The target is a TonB C-terminal domain-containing protein from Helicobacteraceae, and the sequence used here may be just one domain of it.

Target sequence: MGEEEQEFLEDNLRTIGAITQRYLKYPSIAGQLGQEGINAVEFYLHPNGDISDLRLIRSVGYTLLDKNSLKTIEVAYKDYPRPKTKTKIRIKVYYKIYGR

The binder is an antibody Fv with two chains, VH and VL. Residues are numbered sequentially along each chain, not by an antibody scheme, and those without a VH or VL label belong to the target.

Starting design: VH: EVQLQESGPSLVKPSQTLSLTCSVTGDSVGSDFWSWIRKFPGNKLEYMGYIASDGSTLYHPSLKSRISITRDTSKNQHYLQLSSVTTEDTATYYCANLDRDYWGEGTLVTVSA VL: DIVLTQSPATLSVTPGDSVSLSCRASQSISVYLHWYQQKSHESPRLLIKYASTLMSGIPSRFSGSGSGTDFTLSINSVETEDFGMYFCQQDYDDLYTFGGGTKLEIK

Folding the sequences together gives this model.
Amino acid sequence: MGEEEQEFLEDNLRTIGAITQRYLKYPSIAGQLGQEGINAVEFYLHPNGDISDLRLIRSVGYTLLDKNSLKTIEVAYKDYPRPKTKTKIRIKVYYKIYGR
Amino acid sequence: EVQLQESGPSLVKPSQTLSLTCSVTGDSVGSDFWSWIRKFPGNKLEYMGYIASDGSTLYHPSLKSRISITRDTSKNQHYLQLSSVTTEDTATYYCANLDRDYWGEGTLVTVSA
Amino acid sequence: DIVLTQSPATLSVTPGDSVSLSCRASQSISVYLHWYQQKSHESPRLLIKYASTLMSGIPSRFSGSGSGTDFTLSINSVETEDFGMYFCQQDYDDLYTFGGGTKLEIK
Repeated sequence: MGEEEQEFLEDNLRTIGAITQRYLKYPSIAGQLGQEGINAVEFYLHPNGDISDLRLIRSVGYTLLDKNSLKTIEVAYKDYPRPKTKTKIRIKVYYKIYGR
Repeated sequence: EVQLQESGPSLVKPSQTLSLTCSVTGDSVGSDFWSWIRKFPGNKLEYMGYIASDGSTLYHPSLKSRISITRDTSKNQHYLQLSSVTTEDTATYYCANLDRDYWGEGTLVTVSA
Repeated sequence: DIVLTQSPATLSVTPGDSVSLSCRASQSISVYLHWYQQKSHESPRLLIKYASTLMSGIPSRFSGSGSGTDFTLSINSVETEDFGMYFCQQDYDDLYTFGGGTKLEIK
């Protein structure tokens, strides 16, 4: 990992996580079924703000939640800060049912 | 590469059960969402429902009493059954994975006495 | 159900015209709105995902905009190959729904 890529991650990964969390919604059927857990996704973020190679790198074991994490990135990435060089991003996504 | 192919009868009589098969190659039926969509005369599309990797199903509420989507992972196929058909069920039936933009070629099913 | 209402039902144009197709949702669906093209005797093809993201291989004359309840597909300088049906589709809800479609036809 290059110096520019590492500097971008150190400066921006929390912001990217917060933006992703802002777009995250719980799939209604997954919530009704009590599905919870953590999955992880990976993609490249480009200087022009586009993403590529979006994929699931850790499944939570529920297809609805795994699919929702990938969809969330597809919606959220346009608000991410832009790196100087193509940068690999890895995000864990947490699904927990609170207050019910 | 993923390919989807619908098969089944093209003519069904009213009150019978419409049964279609979707054969999938290049991916596993047990690993994703597999849907049925139909296109009526007049070019209207209706999402009928899906079967998910965990075997759970979701059906359009208007079809819920008549529809069944099942699968056989050993044959890599999923199936549509629609009972008590009427002429209003005449349509081109597609199997699909909408999230990946995979579609079968579609099969016209005519419901006629 | 989330109802998607497309207008107009039919749009008659000459090649070279620029057009806009409307899709309105019965509730906010954020940007979870997708546009499909279906030509005669073909299966639907995804043009635009998540309101504005052009799919690979789709000509740049196609673009999408909107969020919430109002969405637009634009075609800048219609070509003869663009005639056919256009559908919007939402996946905000687990029950996917399609719009009623817009037929783009030659004048």

The site centers on a helical stretch from T63 to K78, with the segment from K25 to I29 alongside. It mixes lysines (K25, K67, K71, K78) and acidic residues (D66, E74) with nonpolar ones (P27, I29, L64, V75). All structures and outcomes here are computed predictions, and none has been tested experimentally.

At the start, VH F33 lies against T63 and K67, while VL Y32 and VL Y50 cover V75. Salt bridges join VH D99 to K67, VL D91 to K71 and VL K49 to E74. Each trial mutates the running best, initially the starting design, and is judged against it.

## Trial 1: VH 31

VH S31→D is predicted to be neutral. Neither the serine nor the aspartate makes a lasting contact with the target from this spot in CDR-H1, so the added negative charge apparently finds no partner. The running best is unchanged.

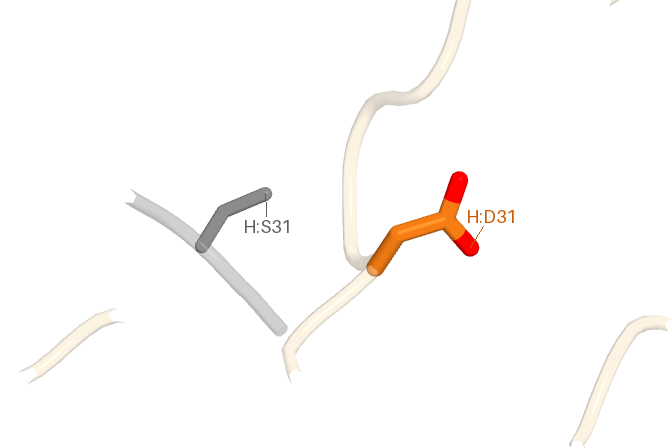
VH S31→D, with the old binder laid onto the new pose and no target residue near enough to draw; close-ups show the old side chain in gray, the new in orange and target residues in blue. Dashes in these pictures mark polar contacts in a single prediction; the text goes by what most predictions agree on, which may be fewer bonds.

## Trial 2: VL 50

VL Y50→W is predicted to weaken binding greatly. The tyrosine, in CDR-L2, rests on E74 and V75, whereas the tryptophan variant cannot be placed reliably on the target. Tryptophan is also aromatic, but its larger double ring may not fit the same space. The tyrosine stays.

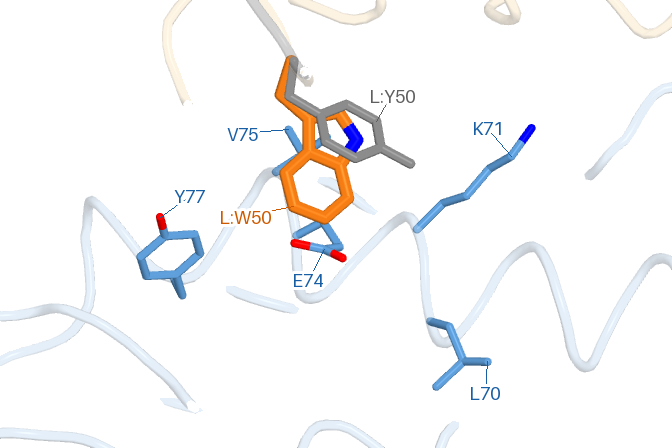
VL Y50→W, laid onto the earlier design's pose, with L70, K71, E74, V75 and Y77.

## Trial 3: VL 50

With VL Y50→M, computed binding drops sharply, and the mutation is discarded. The binding position is again uncertain. Methionine is nonpolar and flexible, so being hydrophobic seems insufficient here: E74 and V75 may need a flat ring of tyrosine's size.

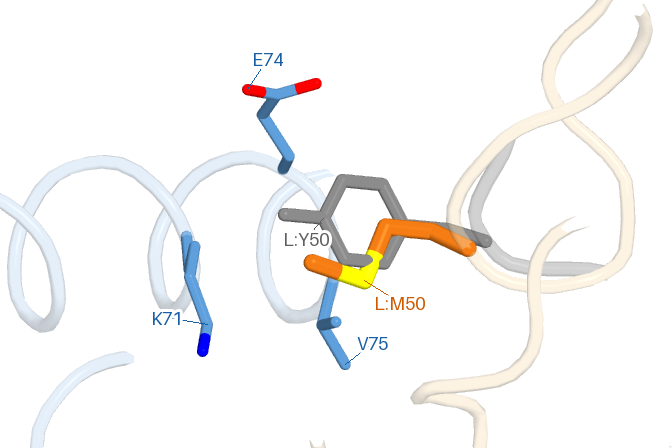
VL Y50→M beside K71, E74 and V75.

## Trial 4: VH 33

VH F33→D is predicted to be tolerated, with no clear gain or loss. The CDR-H1 phenylalanine packs against T63 and K67. Aspartate gives up T63 but stays against K67 and forms a salt bridge with it. The charge pair plausibly compensates for the lost packing, and the running best keeps phenylalanine.

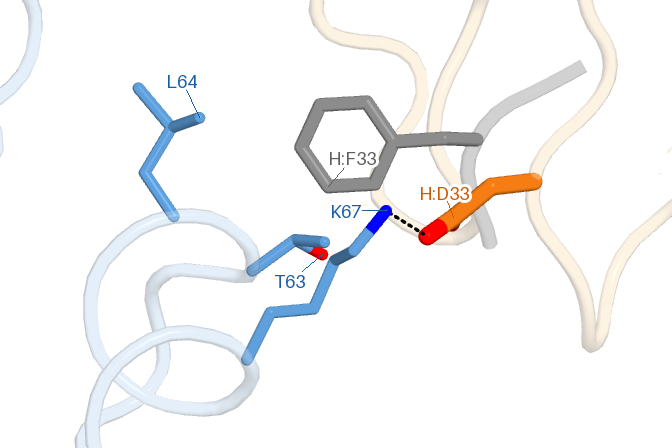
VH F33→D with T63, L64 and K67.

## Trial 5: VH 99, VL 49 and VL 53

VH D99→L + VL K49→A + VL T53→V is predicted to be highly damaging and is dropped. The original residues form salt bridges from CDR-H3 to K67 and from the VL framework to E74, plus a hydrogen bond from CDR-L2 to K78. Nonpolar side chains can make none of these, and no dependable complex emerges. Leaving the target's charges unpaired is a likely cause, but no single mutation can be blamed.

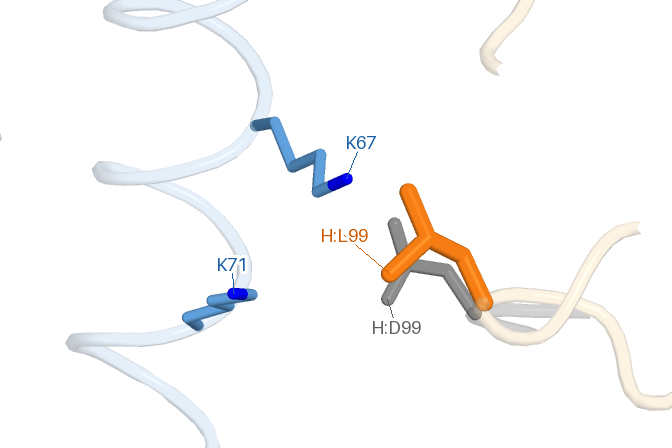
VH D99→L, laid onto the earlier design's pose, with K67 and K71.

## Trial 6: VH 50, VL 50 and VL 96

VH Y50→H + VL Y50→I + VL Y96→M is expected to hurt badly. VH Y50 only grazes L64, but VL Y50 covers E74 and V75, and VL Y96 in CDR-L3 hydrogen-bonds to K67. The variant's placement is too uncertain to read new contacts. Losing VL Y50 could be enough, given trials 2 and 3, although the other mutations may contribute. None is kept.

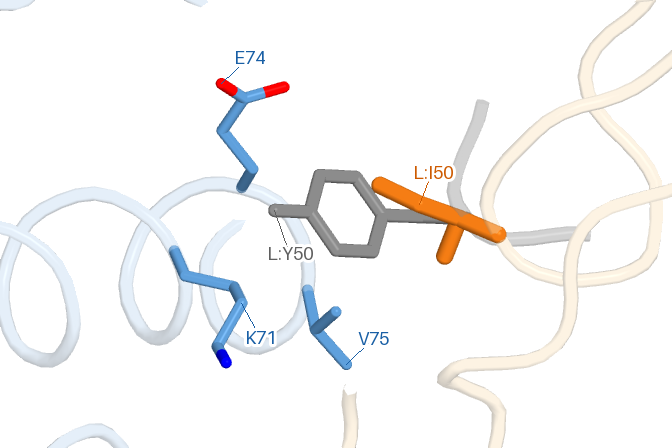
VL Y50→I beside K71, E74 and V75.

## Trial 7: VL 93

VL D93→T is predicted to be deleterious. The CDR-L3 aspartate just brushes S28, and threonine has no persistent target contact. So small a change in contacts does not explain the result well, though the negative charge or an effect on loop shape may matter. Aspartate remains.

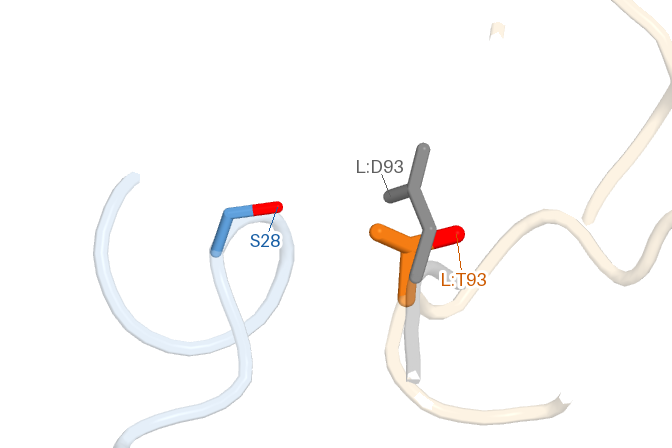
VL D93→T next to S28.

## Trial 8: VH 58, VL 32 and VL 96

Computed binding falls steeply with VH L58→I + VL Y32→L + VL Y96→E, so the starting design stays. VH L58 in CDR-H2 touches I29, VL Y32 in CDR-L1 lies across K25, K71 and V75, and VL Y96 bonds to K67. The variant has no well-defined binding position. Removing the two aromatic rings may cost too much packing, even with glutamate placed near lysines, but the effects cannot be separated.

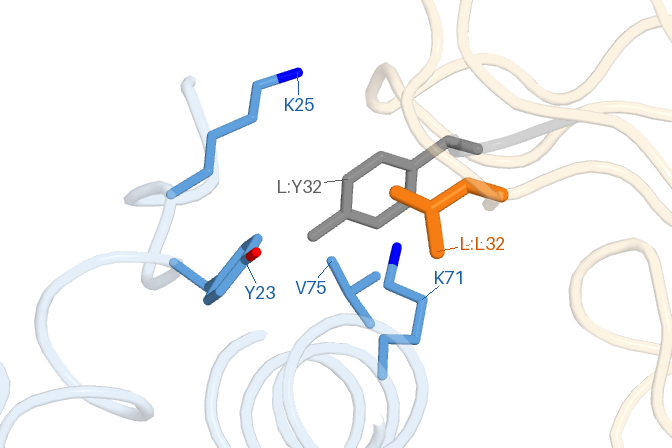
VL Y32→L with Y23, K25, K71 and V75.

## Trial 9: VH 53, VH 100 and VL 94

VH S53→D + VH R100→D + VL D94→E is predicted to strengthen binding. In CDR-L3, VL D94 packs against I29 and hydrogen-bonds to its backbone. The longer glutamate keeps these contacts, reaches P27 and L64, and adds a bond to the backbone of S28.

In CDR-H2, VH D53 lightly touches T63 where serine had no regular contact, and neighboring VH D54 gains packing and a hydrogen bond with T63. VH 100 in CDR-H3 has no stable contact before or after, though replacing a positive charge with a negative one may suit a lysine-rich site. The credit belongs to the set, and all three mutations enter the running best.

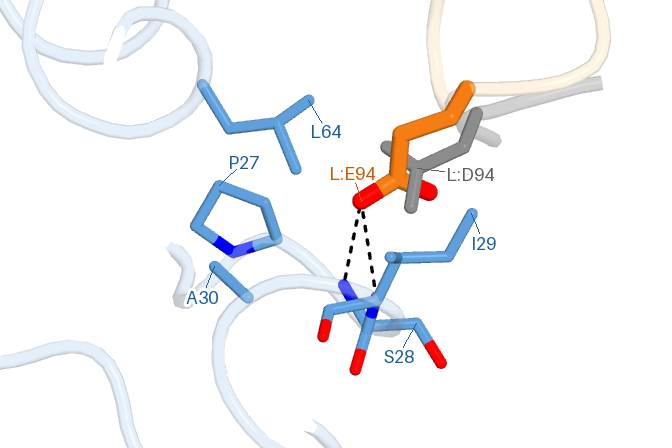
VL D94→E with P27, S28, I29, A30 and L64.

## Trial 10: VH 53, VL 32 and VL 91

VH D53→H + VL Y32→Q + VL D91→W is predicted to be strongly deleterious and is set aside. It removes a light touch on T63, the ring covering K25 and V75, and the CDR-L3 salt bridge to K71. The resulting complex cannot be modelled with confidence. A bulky tryptophan replacing a lysine's charge partner is one plausible cause, and the lost tyrosine is another.

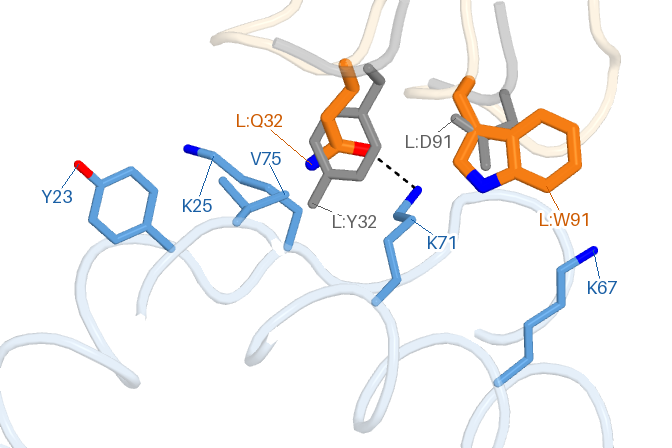
VL Y32→Q and VL D91→W with Y23, K25, K67, K71 and V75.

## Trial 11: VH 33, VL 52 and VL 91

Computed binding goes down with VH F33→H + VL S52→K + VL D91→P. Histidine keeps T63 and K67 but loses L64, which phenylalanine reaches in the running best. In CDR-L2, the serine's hydrogen bond to K78 gives way to a glancing contact between like charges. Proline hardly meets K71 and cannot form the salt bridge, and VH D54 also loses its hydrogen bonds to T63. Any of these losses could contribute, and the mutations are not kept.

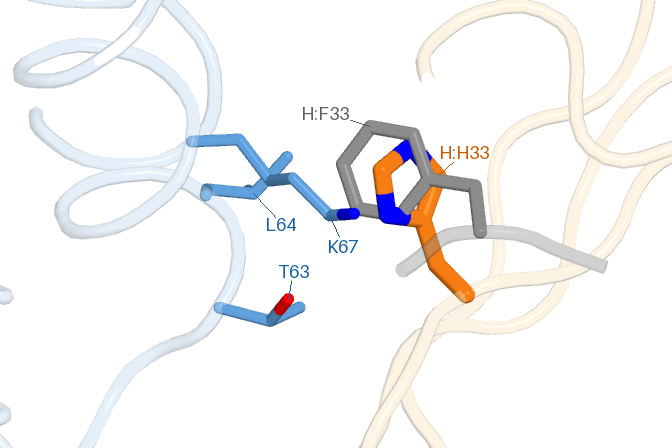
VH F33→H with T63, L64 and K67.

## Trial 12: VH 31

VH S31→D, now made on the design from trial 9, is expected to hurt considerably. Here the serine's backbone hydrogen-bonds to K67, while aspartate makes no sustained contact. VH D53 gains a hydrogen bond to T63, but VH F33 loses L64 and VH D54 loses its backbone-mediated bonds to T63.

The same mutation is neutral in trial 1, where the serine has no contact to lose. The added acid at VH 53 might also make another nearby negative charge harder to accommodate. A mutation's effect can depend on its background, and the serine stays.

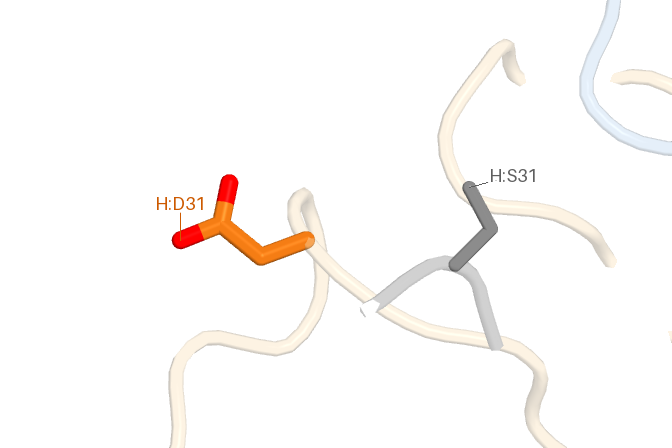
VH S31→D, with the old binder laid onto the new pose and no target residue close enough to draw.

## Trial 13: VL 50

VL Y50→K is predicted to weaken binding severely and is not adopted. Lysine could in principle pair with E74, but the tyrosine's packing on E74 and V75 is given up and no trustworthy pose results. Like tryptophan and methionine, lysine probably cannot reproduce the fit of the tyrosine ring.

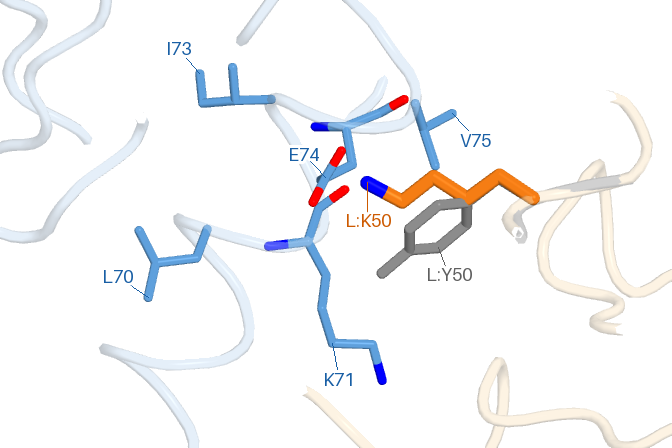
VL Y50→K, laid onto the earlier design's pose, with L70, K71, I73, E74 and V75.

## Trial 14: VH 29

VH V29→G is predicted to be beneficial and joins the running best. Neither residue holds a contact with the target, so contacts do not explain the gain. Glycine allows more backbone conformations and may let CDR-H1 settle differently, but that is conjecture.

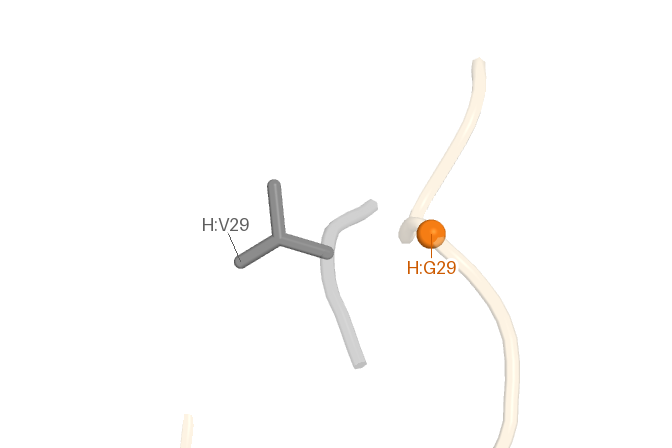
VH V29→G, with no target residue near enough to be drawn.

## Trial 15: VL 94

With VL E94→M, computed binding goes up. Glutamate packs against P27, I29 and L64 and bonds to the backbone of S28 and I29. Methionine gives up I29 and those hydrogen bonds, keeps P27 and L64, and extends to N68 and K71. Next door, VL D93 gains hydrogen bonds to S28, while VL Y32 loses its packing on K25 and VL Y92 its backbone bond to K25.

A long, uncharged side chain seems to suit this partly nonpolar patch, with VL D93 taking over the polar role at S28. The methionine is carried forward.

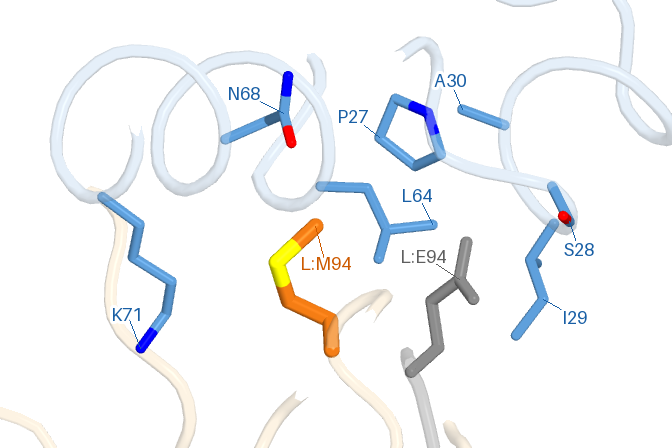
VL E94→M with P27, S28, I29, A30, L64, N68 and K71.

## What this target wants

The overall best design is the one from trial 15, carrying VH V29→G + VH S53→D + VH R100→D + VL D94→M relative to the start. Its modelled interface is confident, and it is predicted to bind much more strongly than the starting design.

Final design: VH: EVQLQESGPSLVKPSQTLSLTCSVTGDSGGSDFWSWIRKFPGNKLEYMGYIADDGSTLYHPSLKSRISITRDTSKNQHYLQLSSVTTEDTATYYCANLDDDYWGEGTLVTVSA VL: DIVLTQSPATLSVTPGDSVSLSCRASQSISVYLHWYQQKSHESPRLLIKYASTLMSGIPSRFSGSGSGTDFTLSINSVETEDFGMYFCQQDYDMLYTFGGGTKLEIK

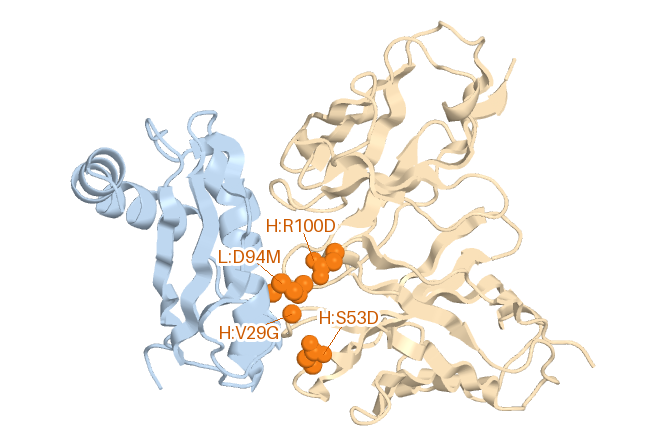
The whole final complex, with the target in pale blue, the binder in pale orange and side chains that differ from the start as orange spheres.

The predictions favor tyrosine at VL 50 over E74 and V75, a long nonpolar side chain at VL 94 against P27 and L64, and aspartate at VL 93 beside S28. On the VH side, they favor serine at 31, near D66 in the final model, and glycine at 29, with aspartates at 53 and 100 supported only as part of a set. VH D54 bonds to T63, and VH F33 covers T63, L64 and K67, although aspartate is tolerated at VH 33 in the starting design.

They also favor keeping polar partners for the target's charges: VH D32 and VH D99 at K67, VH D99, VL D91 and VL Y96 at K71, VL K49 at E74, VL S52 and VL T53 at K78, and VL Y32 at K25, where its ring also covers V75. Support for these comes from the modelled contacts and combined mutations, so their individual importance is less certain.

The changes to avoid, by these predictions, are replacing VL Y50, stripping several polar partners or aromatic rings at once, putting threonine at VL 93, and adding aspartate at VH 31 once the trial 9 mutations are present.